The binder covers a surface of a cytochrome c domain-containing protein from Bacteroidota, made of a short helical stretch and neighbouring loops that mix hydrophobic and positively charged side chains.

Target sequence: MRFIIIVLCGILIFSSCRNKSKQKNDTVSDNMFMAEVSRVYGFKCAICHGKEGVSVIKTAPNLTESQMTLEERIAIIKYGKTSMPPQKDVLDAKTIKGLALYIERFK

Starting binder, a 64-residue minibinder: SLREEMRRVLEQMEDPELAEDFERYFLKMSKGLSEEDRMRILQSMKEKMQSEPGPEEFREFMRQ

Predicted structure:
Amino acid sequence: MRFIIIVLCGILIFSSCRNKSKQKNDTVSDNMFMAEVSRVYGFKCAICHGKEGVSVIKTAPNLTESQMTLEERIAIIKYGKTSMPPQKDVLDAKTIKGLALYIERFK
Amino acid sequence: SLREEMRRVLEQMEDPELAEDFERYFLKMSKGLSEEDRMRILQSMKEKMQSEPGPEEFREFMRQ
């Protein structure tokens, strides 16, 4: 009777397949995502805030001098402020958080 | 003046759809600003159109 061999093969199949690709895909996905965030900053934010966070317009603060927390910056990007247009209807929440993290580099 | 500089910038665009996208995006981005700051935004957008990558990549963002 060969029933033991059949059971052992079934167990091995379930054990082998769970986690090999997750770590590699996460790294590639993170690199691609931050490249997209940088691109979004260059086209949507830098027009007023400068490519390196030095303001182009008088009513936009220099991001190099910002003392906002990450959460405060996320909220301002989402909802806008005074003459700064809101982004919540055109950018998803992940991209908005990415922009807030990206902007920390100018400090 | 702002009107004259915008006319000059739009005349340089051979694609009328690109010119429409550019003007619409400028009005959106400059809403509520002083004329001085609006001129600075126009110059900043003009420079972006002339930089690499060219206007087609910037157009993607202007259509939002």
């Amino acid at each position: 009777m060969r029933f033991i061999i059949i059971v052992l093969c079934g167990i091995l199949i379930f054990s082998s397949c769970r986690n090999k690709s997750k770590q590699k895909n996460d790294t590639v996905s993170d690199n691609m995502f931050m490249a997209e965030v940088s691109r979004v900053y260059g086209f949507k934010c830098a027009i007023c805030h400068g490519k390196e966070g030095v303001s182009v317009i008088k009513t936009a603060p220099n991001l190099t001098e910002s003392q906002m927390t990450l959460e405060e910056r996320i909220a301002i990007i989402k909802y806008g402020k005074t003459s700064m247009p809101p982004q919540k209807d055109v950018l998803d929440a992940k991209t908005i958080k990415g922009l807030a993290l990206y902007i920390e580099r100018f400090k | 003046s702002l009107r004259e500089e915008m006319r000059r910038v739009l005349e340089q665009m051979e694609d009328p759809e690109l010119a429409e996208d550019f003007e619409r995006y400028f009005l959106k981005m400059s809403k509520g600003l002083s004329e001085e700051d609006r001129m600075r935004i126009l110059q900043s957008m003009k420079e972006k159109m002339q930089s690499e990558p060219g206007p087609e990549e910037f157009r993607e963002f202007m259509r939002q």

Every structure, gain and loss here comes from computation, not experiment. Each variant is compared with the template, the best design so far, and replacements are always in the binder.

## Variant 1

What do K48R, F58S and F61I do? Lys48 hydrogen-bonds to the target's Gly42 backbone, while Phe58 and Phe61 flank its Phe43.

Result: Predicted binding is weaker. Arg48 loses the hydrogen bond and nears the target's like-charged Lys51, Ser58 leaves its Ile47, and Ile61 leaves its Arg39 and Val40. These changes may add up.

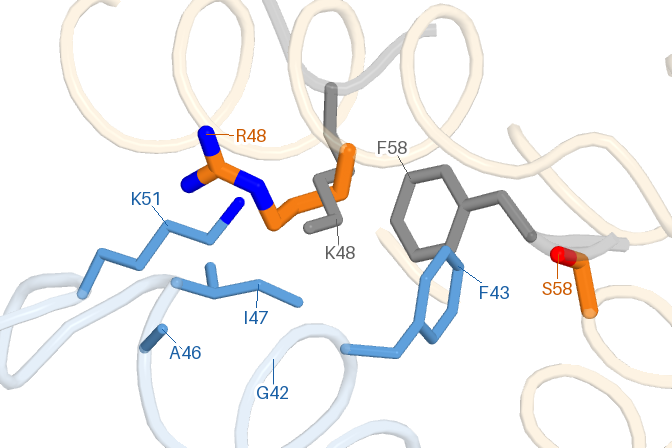
K48R and F58S near target Gly42, Phe43, Ile47 and Lys51, with old side chains gray, new ones orange and target residues blue. The close-ups each come from a single predicted structure, whose polar contacts are dashed; the discussion ignores those that don't recur across predictions.

## Variant 2

How do Y25H, D37S and F58L fare? Tyr25 grazes the target, Asp37 hydrogen-bonds to its Lys58 backbone, and Phe58 rests on its Phe43 and Ile47.

Result: A large predicted loss, with no reliable pose. Serine may be too short to replace Asp37.

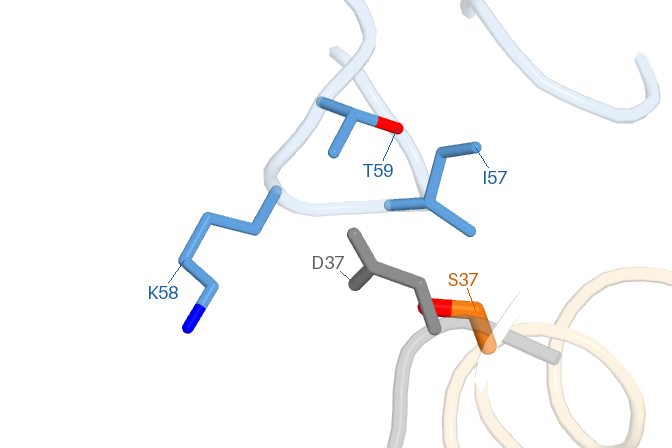
D37S beside target Ile57, Lys58 and Thr59.

## Variant 3

What about S44A, F58S and F61L? Ser44 hydrogen-bonds to the target's Ile47 backbone, and both phenylalanines touch its Phe43.

Result: The variant ranks worse. Ala44 cannot keep that bond, and Leu61 leaves the target's Val40 and Lys44. Ser58's new hydrogen bond to target Arg39 apparently does not compensate.

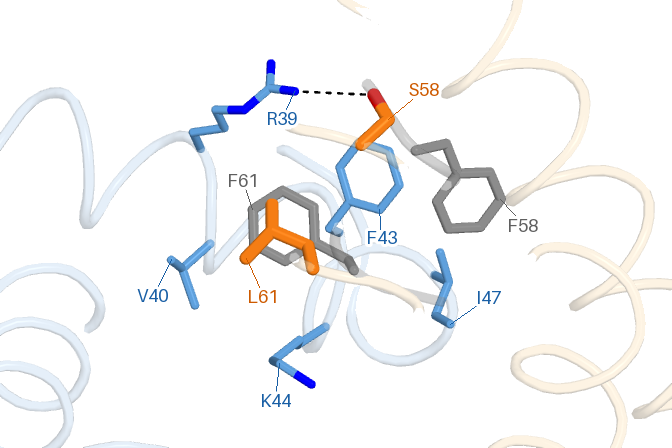
F61L and F58S near target Arg39, Phe43 and Ile47.

## Variant 4

What follows from I41R, K48M and F61M? Ile41 lies against the target's Cys48 and Ile57, while Lys48 and Phe61 meet its Phe43.

Result: Predicted binding is much weaker, and placement is uncertain. Arg41 may force a long, charged side chain into a hydrophobic spot.

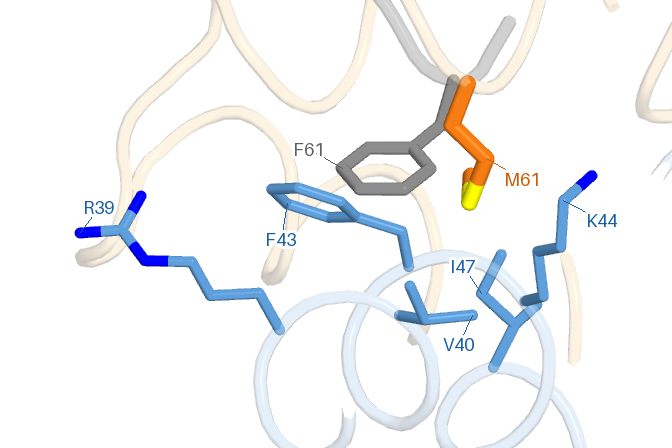
F61M beside target Arg39, Val40, Phe43 and Lys44.

## Variant 5

How do R40K, I41V and F58A compare? Arg40 covers the target's Val56 and Ile57, Ile41 its Cys48 and Ile57, and Phe58 its Phe43 and Ile47.

Result: A predicted gain, making this the template. Lys40 keeps arginine's partners, Val41 makes only light contact, and Ala58 retains target Phe43. Tyr25 gains a hydrogen bond to that residue's backbone, so smaller side chains may let the binder settle differently.

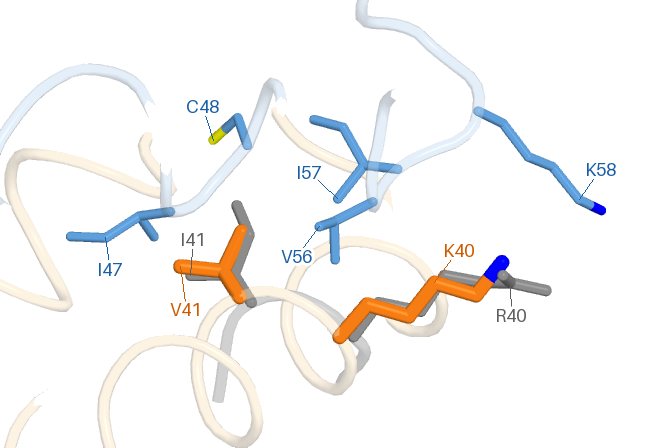
R40K and I41V near target Cys48, Val56 and Ile57.

## Variant 6

What happens with S51E, E60R and F61I? Ser51 and Glu60 have no steady partners, while Phe61 sits on the target's Arg39, Val40 and Phe43.

Result: Predicted binding is about the same, so the template stays. Glu51 and Arg60 form salt bridges with the target's Lys51 and Glu36, respectively. Repulsion between Arg60 and target Arg39, or Ile61 leaving target Val40, may offset them.

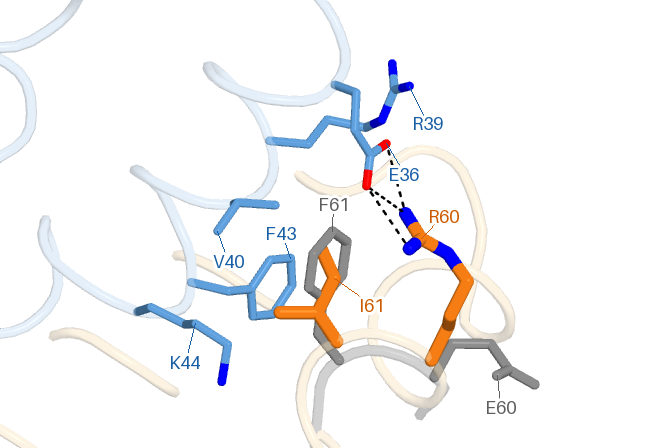
F61I and E60R near target Glu36, Arg39 and Phe43.

## Variant 7

Where do L33R, S44R and E57F lead? Leu33 touches the target's Ile57 and Ser83, Ser44 bonds to its Ile47 backbone, and Glu57 pairs with its Arg39.

Result: The variant ranks far worse and finds no dependable pose. The arginines plausibly crowd hydrophobic contacts on an already positive surface.

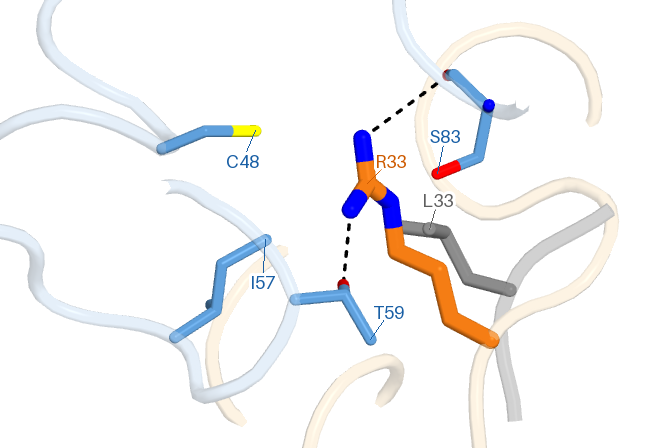
L33R near target Ile57 and Ser83.

## Variant 8

What is the effect of Y25D and K31N? Tyr25 hydrogen-bonds to the target's Phe43 backbone, and Lys31 brushes its Ser83.

Result: Predicted binding is far weaker, with no settled pose. Aspartate is short and normally cannot donate a hydrogen bond, so it may fail to stand in for tyrosine.

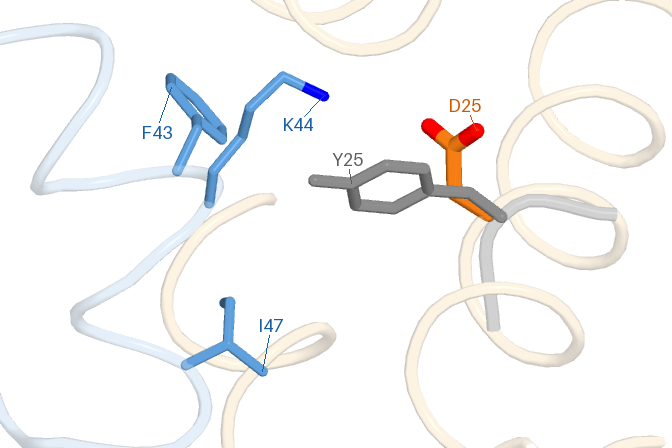
Y25D beside target Phe43, Lys44 and Ile47.

## Variant 9

What comes of K48P and A58M? Lys48 leans on the target's Gly42 and Phe43, and Ala58 also touches that ring.

Result: A large predicted loss. Met58 still reaches target Phe43, but Pro48 has no lasting contact, and Asp37 loses its hydrogen bonds to target Thr59. Proline probably distorts the binder's third helix.

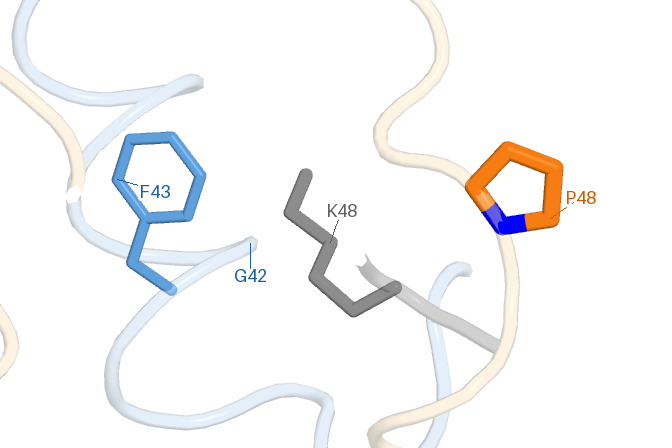
K48P beside target Gly42 and Phe43.

## Variant 10

How does the binder take Y25R and F61G? Tyr25 bonds to the target's Phe43 backbone, and Phe61 covers its Arg39, Val40 and Phe43.

Result: It ranks far worse and cannot be placed reliably. Glycine likely removes packing and loosens the helix, while Arg25 may repel target Lys44.

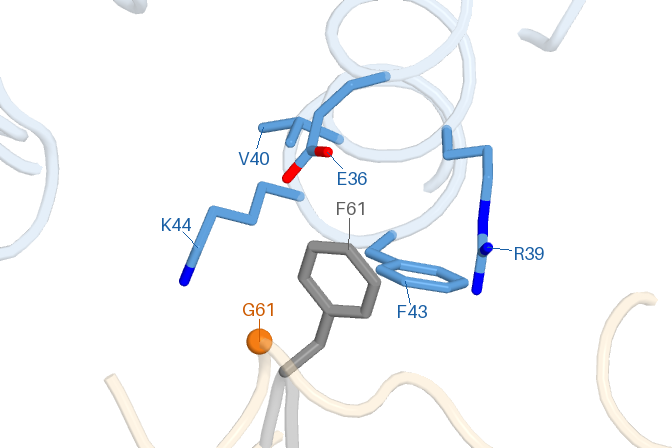
F61G near target Arg39, Val40 and Phe43.

## Variant 11

What do S44P, F61Y and Q64F bring? Ser44 bonds to the target's Ile47 backbone, Phe61 lies along its helix, and Gln64 meets its Lys44 and Val90.

Result: Predicted binding is much weaker, although Tyr61 adds hydrogen bonds to the target's Glu36 and Arg39. Pro44 loses steady contact, Phe64 only skims the surface, and Asp37's backbone partners slip away. Proline in the third helix is again a suspect.

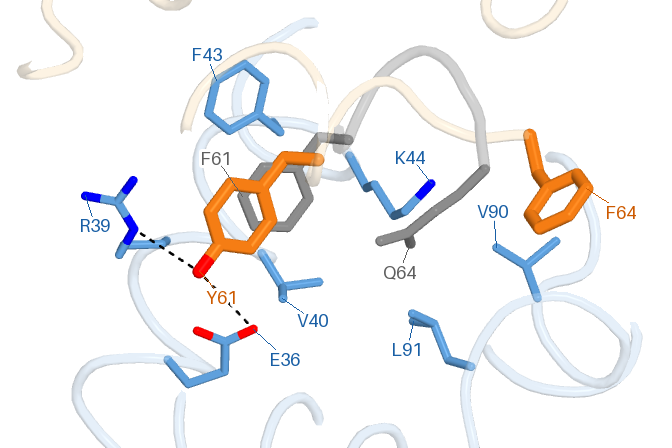
F61Y and Q64F near target Glu36, Arg39 and Val90.

## Variant 12

What if the replacements are G32A and D37Q? Gly32 grazes the target's Ser83, and Asp37 hydrogen-bonds to its Lys58 and Thr59.

Result: A large predicted loss, with the pose left unresolved. Longer, neutral glutamine may suit that target loop poorly, or alanine may strain the binder's own loop.

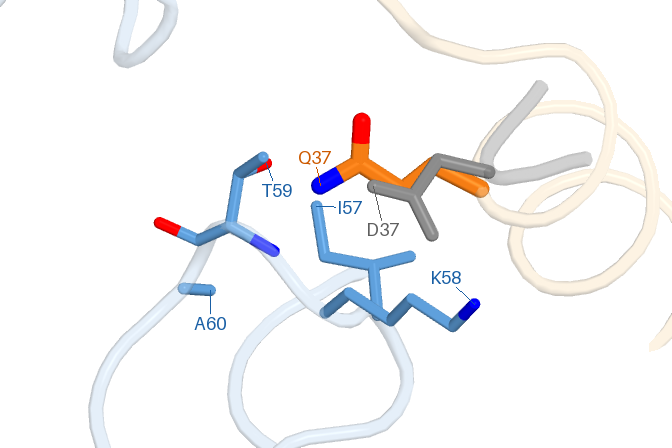
D37Q overlaid on the template's pose, beside target Ile57, Lys58 and Thr59.

## Variant 13

How do E57V and A58S play out? Glu57 forms a salt bridge with the target's Arg39, and Ala58 touches its Phe43.

Result: The variant ranks better and becomes the template. Val57 and Ser58 both contact target Phe43, suggesting that packing around this ring can outweigh the lost salt bridge.

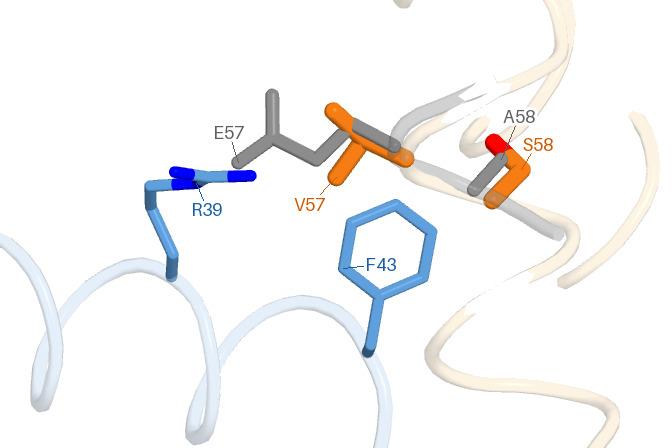
E57V and A58S beside target Arg39 and Phe43.

## Variant 14

What about Y25F, V41I and E52A? Tyr25 bonds to the target's Phe43 backbone, Val41 lightly meets its Ile47, Cys48 and Ile57, and Glu52 lies against its Phe43.

Result: Predicted binding is far weaker, and no trustworthy pose emerges. The starting design accommodates Ile41, so losing Tyr25's hydroxyl or Glu52's packing seems the likelier cause.

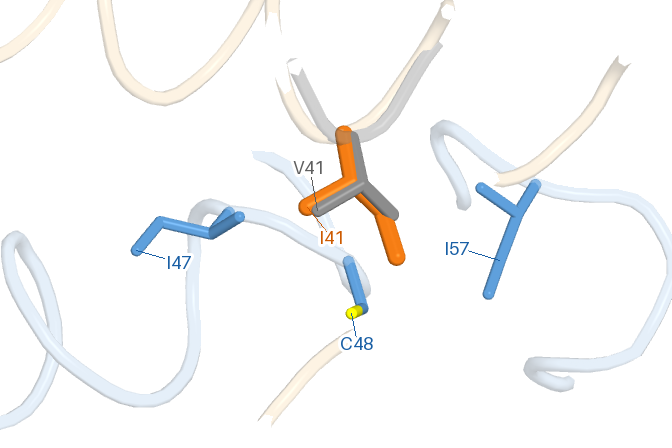
V41I near target Ile47, Cys48 and Ile57.

## Variant 15

What changes with M49V and E60R? Neither Met49 nor Glu60 touches the target consistently.

Result: Predicted binding is stronger, and both carry forward. Arg60 pairs with target Glu36, though close to target Arg39. Val49 has no steady contact, but Met29 and Met62 now reach the target's Ile47 and Phe43. The salt bridge also appears in variant 6, so it may not be the whole explanation.

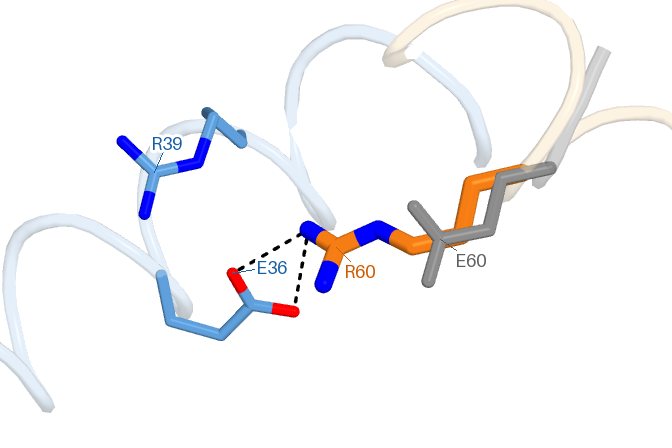
E60R beside target Glu36 and Arg39.

## Variant 16

How do D37H, E52I and Q64F compare? Asp37 bonds to the target's Lys58 backbone, Glu52 touches its Phe43, and Gln64 hydrogen-bonds to its Lys44.

Result: The variant ranks far worse, without a credible pose. Losing polar contacts at both ends of the interface may be responsible.

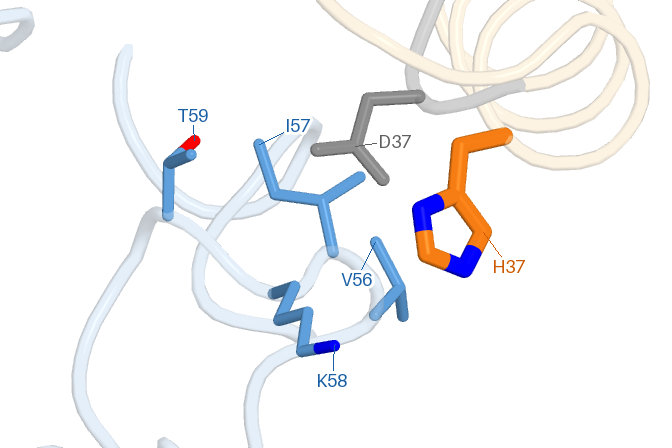
D37H near target Ile57, Lys58 and Thr59.

## Variant 17

What do K48R and F61I do in this template? Lys48 rests on the target's Gly42 and Phe43, and Phe61 on its Arg39, Val40 and Phe43.

Result: A predicted gain, and both are kept, although Ser44 loses its hydrogen bond. Arg48 retains lysine's partners, while Ile61 retains phenylalanine's and adds target Lys44. The same pair appears in the losing variant 1, so its fit probably depends on the surrounding residues.

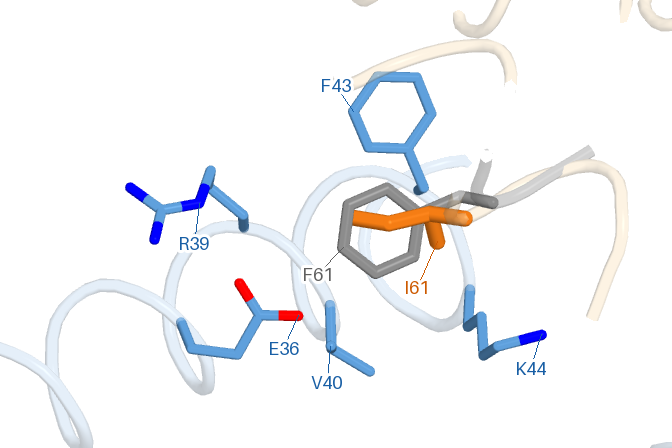
F61I near target Arg39, Val40, Phe43 and Lys44.

## Variant 18

What follows from E36L and D37T? The binder's Glu36 forms a salt bridge with target Lys58, and Asp37 bonds to that lysine's backbone.

Result: Predicted binding is much weaker. Leu36 has no stable contact, Thr37 keeps only target Ile57, and Leu33 and Lys40 also lose packing. The acidic pair likely anchors this target loop.

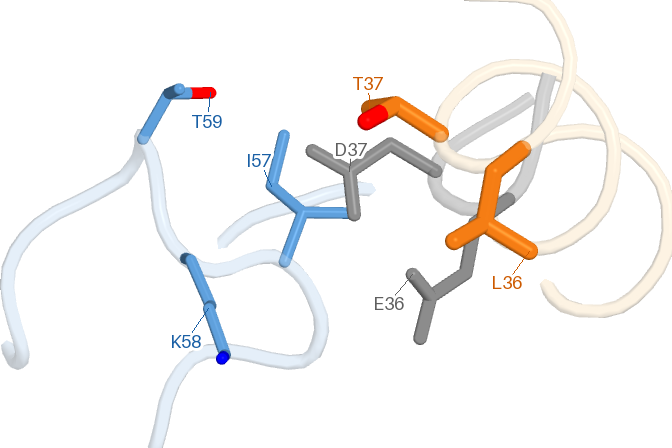
D37T and E36L beside target Ile57, Lys58 and Thr59.

## Variant 19

Where do Y25H, L27E and S51E lead? Tyr25 touches the target's Phe43 and bonds to its backbone, while Leu27 and Ser51 lack steady partners.

Result: The variant ranks better and takes over as template. His25 preserves the hydrogen bond, Glu27 makes no lasting contact, and Glu51 pairs with target Lys51. That salt bridge may help, as may a new bond from Gln64's backbone to target Lys44.

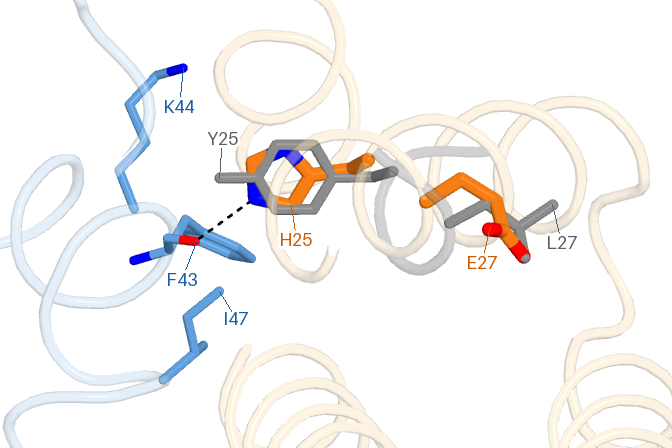
Y25H and L27E, with target Phe43, Lys44 and Ile47.

## What the target wants

Variant 19 is the best design overall, ranking far better than the start, with a confidently predicted interface.

Final sequence: SLREEMRRVLEQMEDPELAEDFERHFEKMSKGLSEEDRMKVLQSMKERVQEEPGPEVSRRIMRQ

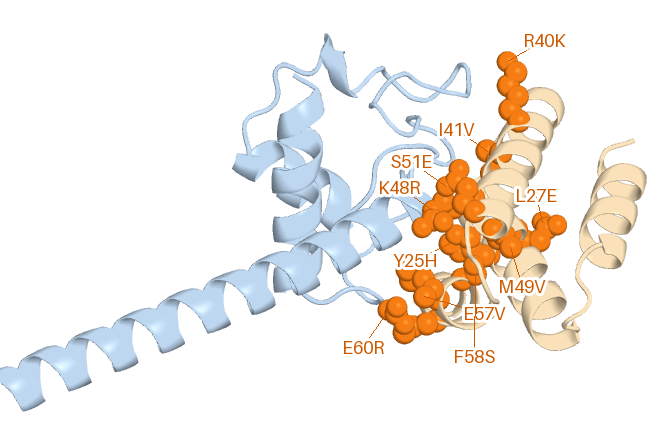
The final complex, with the target pale blue, the binder pale orange and side chains that differ from the start as orange spheres.

The predictions favor surrounding the target's Phe43 with binder Arg48, Glu52, Ile61, Met62 and a small residue at 58, while tyrosine or histidine at 25 hydrogen-bonds to its backbone. They favor compact or hydrophobic side chains against target Ile47, supplied by Met29, Val41, Ser44 and Met45, with Leu33 and Lys40 covering target Ile57.

The binder's Glu36 and Asp37 appear to secure target Lys58, and every variant replacing Asp37 ranks far worse. Further salt bridges, from Glu51 to target Lys51 and from Arg60 to target Glu36, accompany predicted gains but do not guarantee them.

The predictions disfavor proline in the third helix, arginine at 33, 41 or 44, glycine at 61, and aspartate, arginine or phenylalanine at 25. Since replacements always come in groups, each single-position preference remains an inference.